The binder covered a largely helical surface of its target, a pyrimidine nucleoside phosphorylase C-terminal domain-containing protein from unclassified Ignavibacteria. There, exposed phenylalanines lay beside acidic side chains, with strand and loop residues completing the site. All structures and binding outcomes described here were computed, not measured in experiments.

Target sequence: MKRNEYGILVQIKAKFDSTCIETGDAIKKGDPILWAKGTKQLYCMDSKEAQNYFEAKFDEEILSPSQKYY

Starting binder, a 118-residue nanobody: EVQLVESGGGLVQPGGSLRLSCAASGYTKYIFVMGWYRQAPGKGREFVAAIYSSGRTTYADSVKGRFTISRDNSKNTVYLQMNSLRAEDTAVYYCAARNYINGEIMYWGQGTQVTVSS

Structure prediction before any mutation:
């Protein structure tokens, strides 16, 4: 579970048209976005915050010896 | 959506080198990581190396200093330069990619055999 200065970050599909807090880019309903849970802070997938989120999540995944792929 | 095709596997003597290539096609815009896993007979699939869209790389301890992951200017092809090969490197090597649209799904190539034998 990843955090930033606004809280716990989760990936969702946008429920409303909105704006990325980092880049100012438009977000359309249905777009994949990163949301700081419980806030109005939204990140588009092209944001550096989103890049950091996914890279960190993958780093943790490759350190887990219980991960199995078949 | 994303197809991965490996090449470059083969038979090589201990101490030798091979370079694996993986070409991604389809909807590649949102791939944030590409890398390599390997599976030896009777073992589970294990992580080898990855390169992130940022350019950062990471390696399994067993290959650090011997293997180098890189990518071409298009960022749709990644390479694994394997030097100082050992018998324990014998495995099927799989290219893998993940995008952030379907962030829980790993896309896999068909695998390429690497055999290190006298």
């Amino acid at each position: 579970m990843k955090r930033n200065e606004y809280g716990i970050l989760v990936q969702i599909k946008a429920k409303f048209d909105s704006t990325c807090i980092e880049t100012g880019d438009a977000i359309k309903k249905g777009d994949p976005i990163l949301w700081a849970k419980g806030t109005k802070q939204l990140y588009c997938m092209d944001s550096k915050e989103a890049q950091n989120y996914f890279e960190a999540k993958f780093d943790e995944e490759i350190l887990s010896p219980s991960q199995k792929y078949y | 959506e994303v197809q991965l095709v490996e090449s470059g596997g083969g038979l090589v003597q201990p101490g030798g080198s091979l370079r694996l290539s993986c070409a991604a096609s389809g909807y590649t815009k949102y791939i944030f990581v590409m890398g390599w896993y390997r599976q030896a007979p009777g073992k589970g699939r294990e992580f080898v190396a990855a390169i992130y869209s940022s350019g950062r790389t990471t390696y399994a301890d067993s290959v650090k200093g011997r293997f180098t992951i890189s990518r071409d200017n298009s960022k749709n092809t990644v390479y694994l330069q394997m030097n100082s090969l050992r018998a324990e490197d014998t495995a099927v090597y799989y290219c893998a990619a993940r995008n952030y649209i379907n962030g829980e799904i790993m896309y896999w190539g068909q695998g390429t055999q690497v055999t290190v034998s006298s």

Numbering runs sequentially along each chain, without an antibody scheme. Target F54, F58 and I62 formed a hydrophobic patch bordered by E55, D59 and E61. Of the nanobody's binding loops, CDR1 met the phenylalanines, CDR2 faced target E55 and D59, and CDR3 reached from target E61 to Q11 and M45. Framework residues covered target I62 and Y69. Every substitution below was made in the binder, starting from the best design so far, called the parent.

## Step 1: F32L, Y52W, Y100P

F32L changed the ring lying against target F54 and F58. Y52W enlarged a residue that touched target E55 and F58 and hydrogen-bonded to D59. Y100P replaced one that met target M45 and F54 and bonded through its backbone to Q11.

The variant was expected to be a far weaker binder than the parent, and it could not be placed reliably on the target. Losing the hydroxyl at 52 or constraining the backbone at 100 may have contributed.

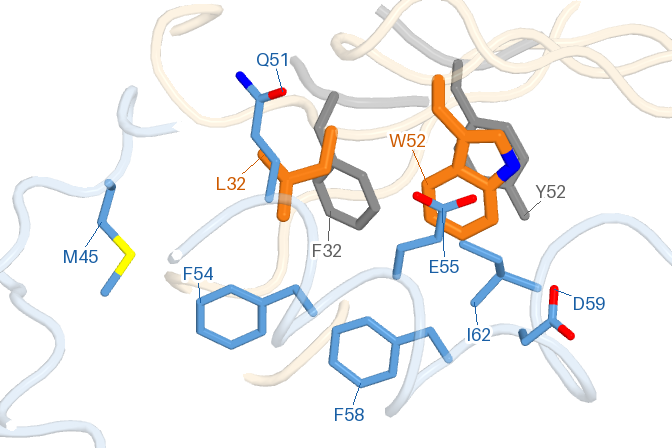
Y52W and F32L, with old side chains in gray, new ones in orange, and target residues including F54, F58 and D59 in blue. Here and below, any dashes link polar atoms that lie close in one sampled model; only those that persist from model to model count as bonds in the text.

## Step 2: F32I, Y52S, R56Y

F32I and Y52S removed rings that rested on target F58, while R56Y replaced the arginine salt-bridged to target E55 and D59.

A much weaker binder was predicted, with no dependable binding geometry. Giving up aromatic packing and a complementary charge together probably left too little to hold the helix.

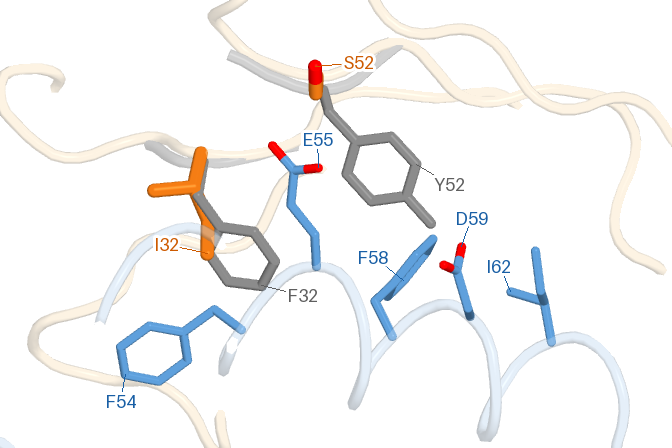
F32I and Y52S, overlaid on the parent's pose, near target F54, E55, F58 and D59.

## Step 3: A50P, S53L, S54L

In CDR2, A50P and S53L altered residues that grazed target F58 and E55, respectively. S54L removed a hydroxyl from a residue hydrogen-bonded to target E55.

This combination was expected to bind far more weakly, and its contacts were uncertain. Leucines may suit the acidic edge poorly, and proline could have distorted the base of the loop.

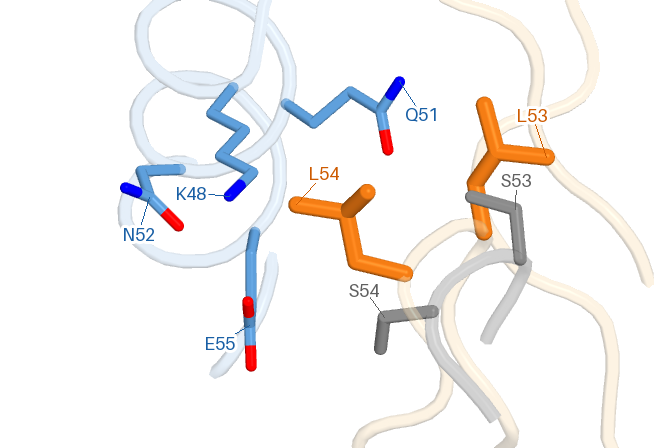
S54L and S53L beside target Q51, N52 and E55.

## Step 4: R56L, R98N, Y100M

R56L removed the charge paired with target E55 and D59, and R98N the charge paired with target E61. Y100M replaced the ring against target M45 and F54.

The prediction was for a far weaker binder without a settled orientation. Leaving the acidic residues unpartnered is a plausible cause, although the methionine's effect could not be separated.

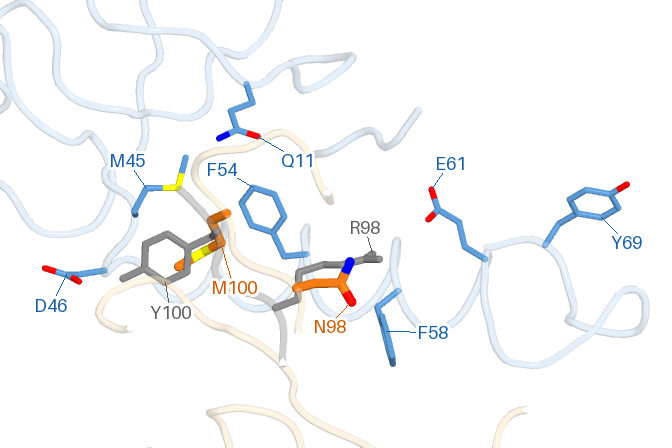
Y100M and R98N with target M45, F54, F58 and E61.

## Step 5: Y30I, F32Y, A50D

Y30I changed a residue with no consistent contact, F32Y added a hydroxyl to the ring on target F54 and F58, and A50D put a charge where alanine had brushed target F58.

Expected binding fell far below the parent's, and no trustworthy complex emerged. Polar groups may have been costly to bury against the hydrophobic patch.

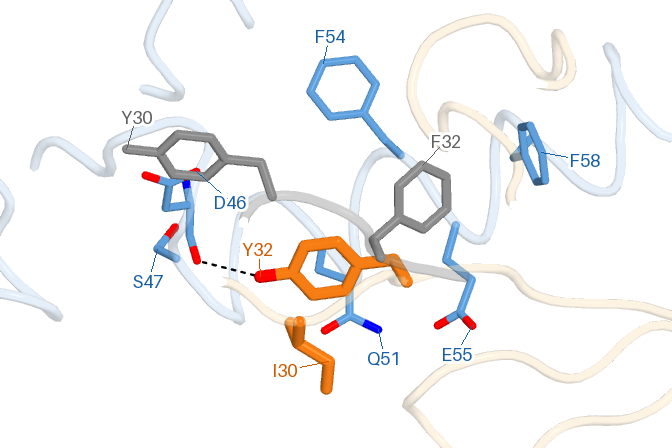
F32Y and Y30I near target D46, Q51, F54 and F58.

## Step 6: G103P

G103P put a rigid residue in place of a CDR3 glycine that made no lasting contact with the target.

The variant was expected to be about as strong a binder as the parent and was not kept. The proline lightly touched target Q11 and F54, while binder F32 lost its packing on target F58, so small effects may have cancelled.

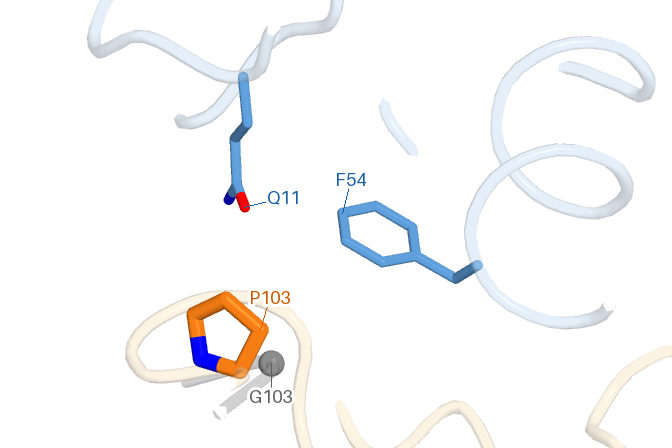
G103P beside target Q11 and F54.

## Step 7: Y100K

Y100K exchanged the tyrosine that lay against target M45 and F54 and made a backbone hydrogen bond to Q11.

This design was expected to be a stronger binder and became the parent. Lysine preserved those contacts, reached target Q51 and hydrogen-bonded to the backbone of target M45. Its long carbon chain probably stood in for the ring, while its amine offered a donor to a backbone carbonyl. Elsewhere, binder Y30 settled against target M45, and binder M106 left target F58.

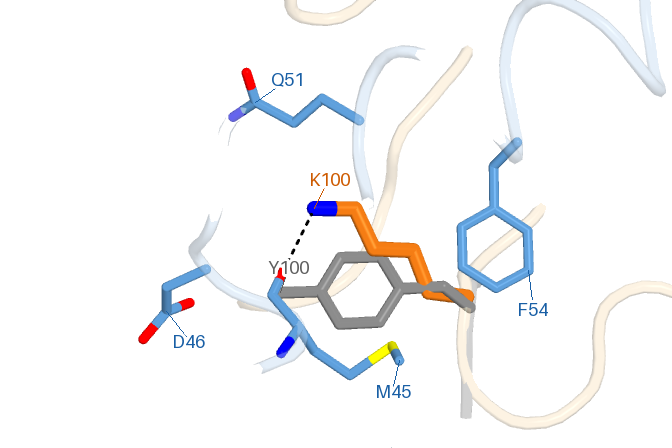
Y100K among target M45, D46, Q51 and F54.

## Step 8: Y52N, T58I, R98Y

Y52N shortened the residue spanning target E55, F58 and D59. T58I altered a contact with target I62, and R98Y replaced the salt-bridge partner of target E61.

The result was expected to be a much weaker binder, and its placement was unresolved. Loss of the ring at 52 and the charge at 98 could each have mattered.

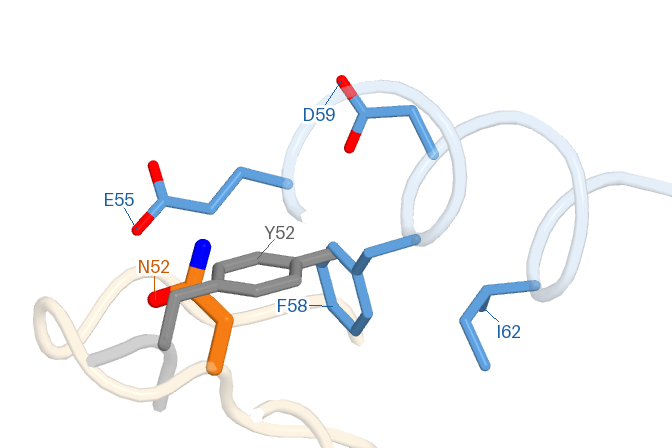
Y52N facing target E55, F58, D59 and I62.

## Step 9: F32N, R98L, K100V

F32N took the ring away from target F54 and F58, R98L took the charge away from target E61, and K100V shortened the lysine bonded to the backbone of target M45.

Far weaker binding was predicted. No reliable contacts could be read, but none of the replacements had the chemistry to reproduce those interactions fully, which may explain the drop.

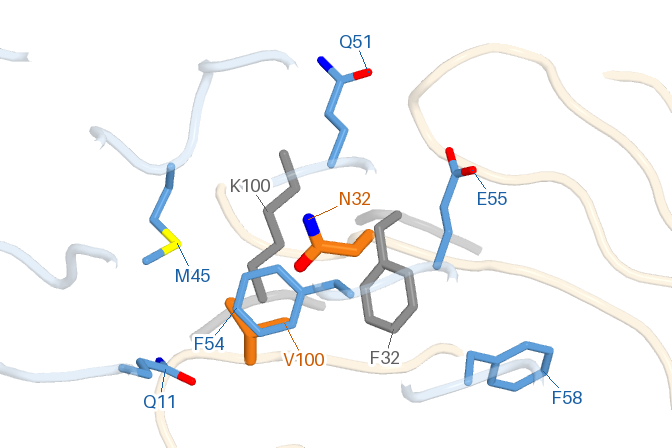
K100V and F32N with target Q11, M45, F54 and F58.

## Step 10: Y30S, F32P, A50L

Y30S and F32P removed CDR1 rings, the first touching target M45 and the second F54 and F58. A50L added bulk at the margin of target F58.

These changes gave what was expected to be a far weaker binder, with no convincing fit to the target. CDR1 may have lost both packing surface and shape.

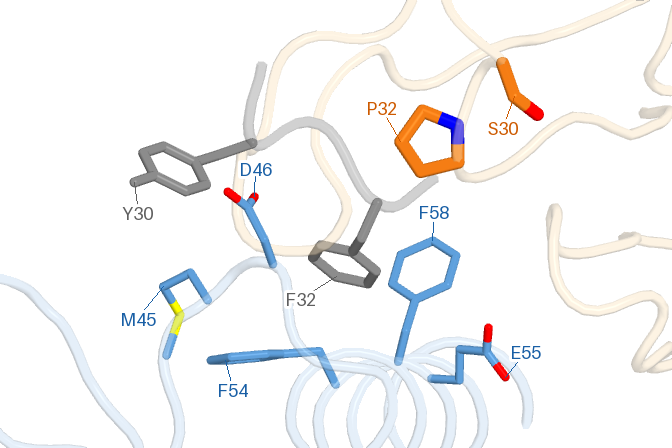
Binder F32P and Y30S near target M45, F54 and F58.

## Step 11: S54E, T58D, K100M

S54E and T58D introduced acids at positions contacting target E55 and I62, respectively. K100M removed the amine from the residue bonded to the backbone of target M45.

Compared with the parent, a much weaker binder was expected, and the model gave no secure arrangement. Repulsion from the acidic helix is a reasonable suspect, alongside the missing amine.

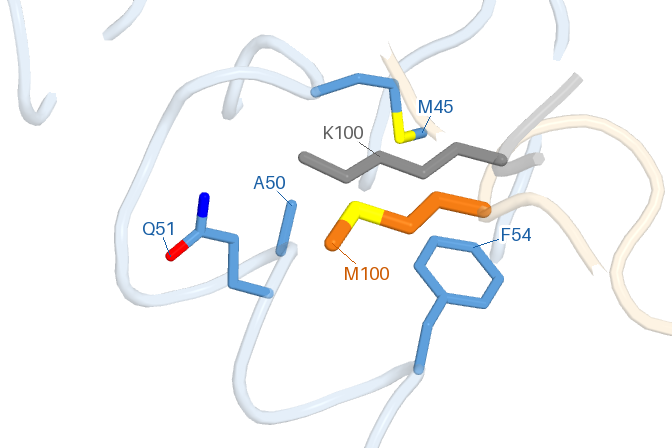
K100M beside target M45, A50, Q51 and F54.

## Step 12: R98K, G103P, E104D

R98K changed the basic residue paired with target E61. G103P and E104D altered residues without persistent contacts in this parent, although binder E104 had paired with target K57 in the starting design.

The variant was expected to be a stronger binder, and all three substitutions were carried forward. Binder K98 retained the salt bridge and also lay against target F58. Binder P103 packed against target Q11 and F54, while D104 stayed unengaged. Fuller coverage of the phenylalanines may explain the gain, but no single substitution can take the credit. G103P alone had made little difference on the starting design.

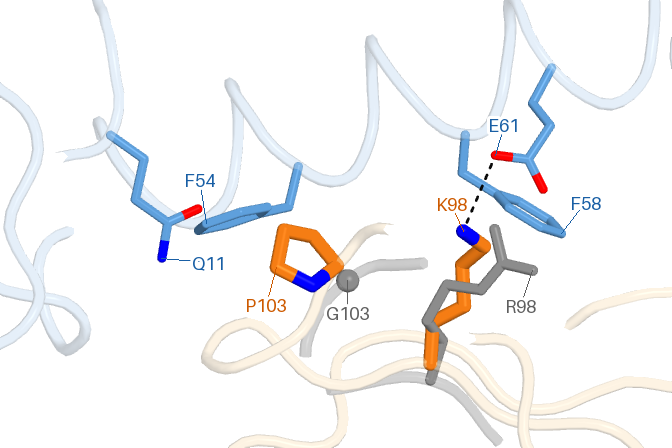
R98K and G103P with target Q11, F54, F58 and E61.

## Step 13: K29R

K29R swapped one positive side chain for another at a CDR1 position with no regular target partner.

Predicted binding strength was essentially unchanged, so the parent stayed. The arginine formed a salt bridge with target D46, perhaps too exposed to water to add much.

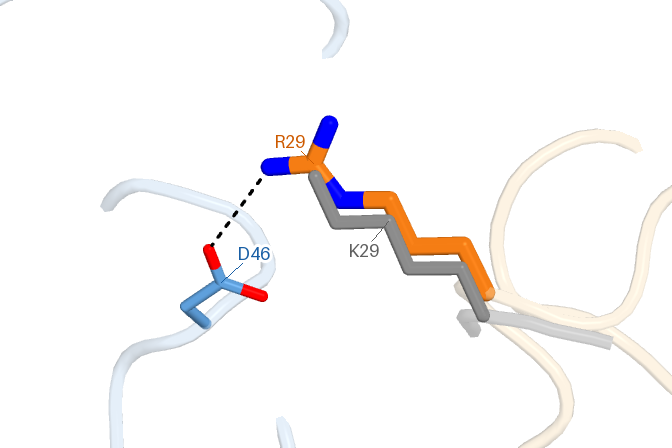
K29R and target D46.

## Step 14: K98R, N99E, I105H

K98R restored arginine at the contact with target F58 and E61. N99E and I105H changed CDR3 residues that had no stable hold on the target.

A far weaker binder was expected. Arginine kept the local contacts, yet binder V33, F47 and Y52 all lost their packing on target F58. New contacts from binder K29, V33 and T58 to target D46, I62 and L63, respectively, apparently did not compensate. The altered CDR3 may have shifted the whole binder on the helix.

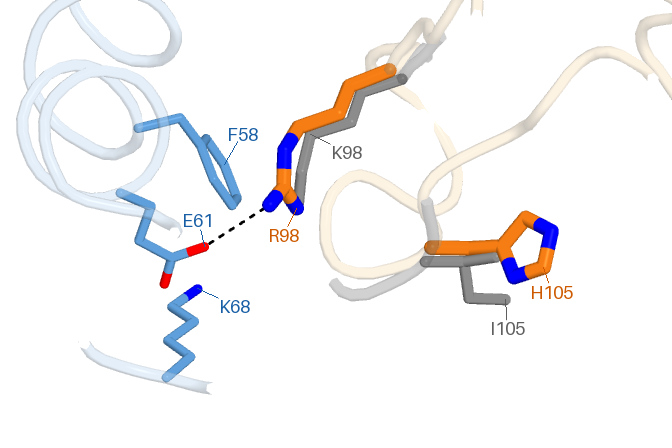
K98R and I105H near target F58, E61 and K68.

## Step 15: S53I

S53I enlarged a CDR2 serine that only skimmed target Q51 and E55.

Neither a stronger nor a weaker binder was expected, and the substitution was dropped. Isoleucine rested on target Q51, and binder S54 gained a backbone hydrogen bond to target E55, but binder T58 lost contact with target I62. The exchange seems to have been roughly even.

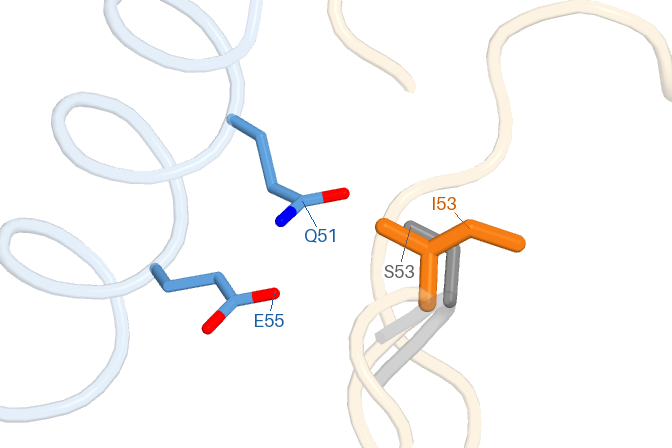
S53I beside target Q51 and E55.

## Step 16: F32N

F32N, now on its own, put a small amide in place of the ring touching target F54 and F58.

The variant was expected to be a weaker binder. Asparagine reached target F54 but not F58, and binder T58 came away from target I62. Binder A50 and D104 gained contacts with target F58 and K57, respectively, without making up the difference. A small polar residue probably covered the aromatic pair less well.

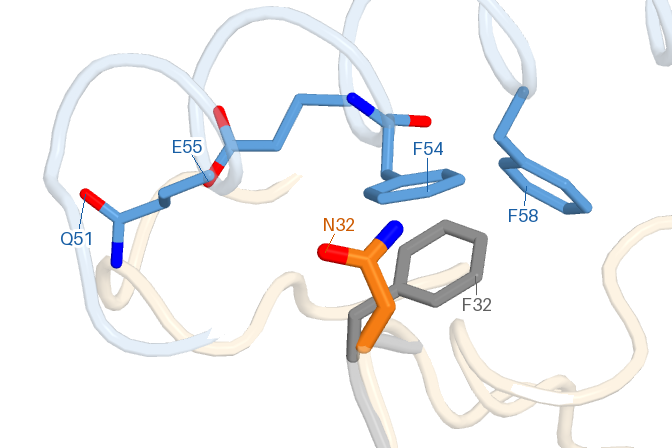
F32N with target Q51, F54, E55 and F58.

## Step 17: F32M, S54A, K100Y

F32M replaced the ring on target F54 and F58, and S54A removed the hydroxyl facing target E55. K100Y reverted the lysine that bonded to target Q11 and M45.

Together they were predicted to make a far weaker binder. Methionine still touched both phenylalanines, but alanine made no regular contact, and tyrosine lay against target Q51 and F54 without the lysine's hydrogen bonds. Binder F47 and T58 also lost packing on target F58 and I62, respectively, while binder D104 paired with target K57. The missing hydrogen bonds likely contributed.

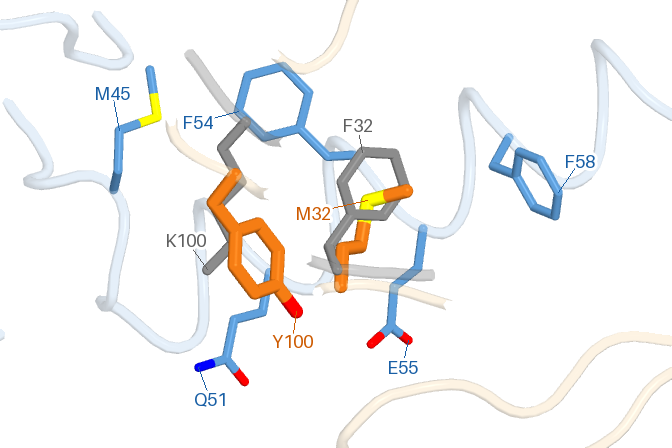
K100Y and F32M near target M45, Q51, F54 and F58.

## Step 18: F32Y, K100I, I101Y

F32Y modified the ring on target F54 and F58, K100I replaced the lysine linked to target Q11 and M45, and I101Y enlarged the residue resting on target P32.

The expectation was a weaker binder, so the parent was retained. Binder Y32 touched target F54 and E55 but not F58, I100 kept its packing without hydrogen bonds, and Y101 moved to target M45. Binder Y30 and T58 lost their contacts with target M45 and I62. Hydrophobic bulk seemingly could not replace the lost interactions.

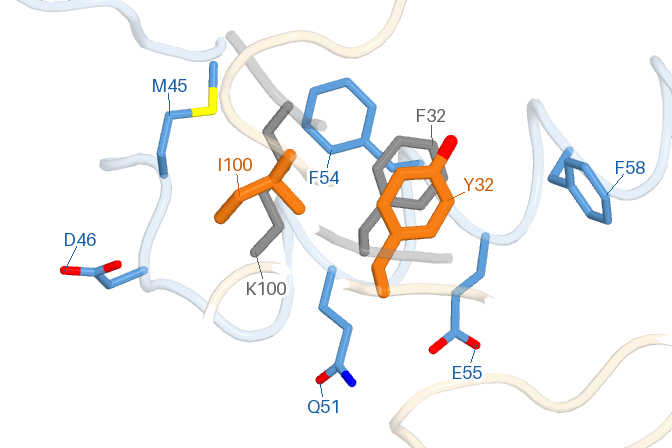
K100I and F32Y with target M45, F54, E55 and F58.

## The resulting design

The best design came from step 12 and carried R98K, Y100K, G103P and E104D. It was expected to be a far stronger binder than the starting nanobody, with moderate confidence in the modelled interface.

Final sequence: EVQLVESGGGLVQPGGSLRLSCAASGYTKYIFVMGWYRQAPGKGREFVAAIYSSGRTTYADSVKGRFTISRDNSKNTVYLQMNSLRAEDTAVYYCAAKNKINPDIMYWGQGTQVTVSS

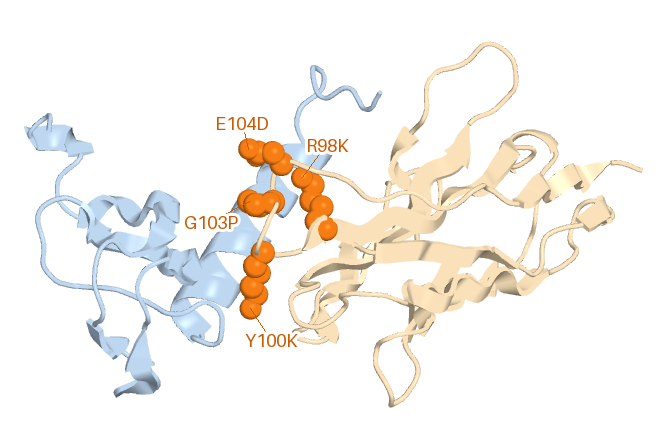
The final complex, with the target in pale blue, the binder in pale orange, and side chains that differ from the start as orange spheres.

## What this target wants

The predictions favored broad hydrophobic coverage of target F54 and F58, supplied by aromatic binder residues F32, F47 and Y52, along with V33, P103 and the lysine stems at 98 and 100. Binder F47 and T58 covered target I62, while binder Y37, M106 and W108, which were never varied, met target Y69.

Around that patch, the favored designs offered positive charges and hydrogen-bond donors: binder Y52, S54 and R56 toward target E55 and D59, binder K98 toward target E61, and binder K100 toward the backbone of target M45. The clearest evidence came from single substitutions, which favored lysine over tyrosine at 100 and phenylalanine over asparagine at 32. The other preferences were inferred from contacts and combined changes.

The predictions disfavored combinations that stripped rings from binder positions 32 or 52, removed the charge at 56 or 98, or added acids to CDR2. Extra peripheral contacts from positions 29 and 53 brought no expected gain, and proline appeared tolerable at 103 but occurred only in much poorer variants at 32, 50 and 100.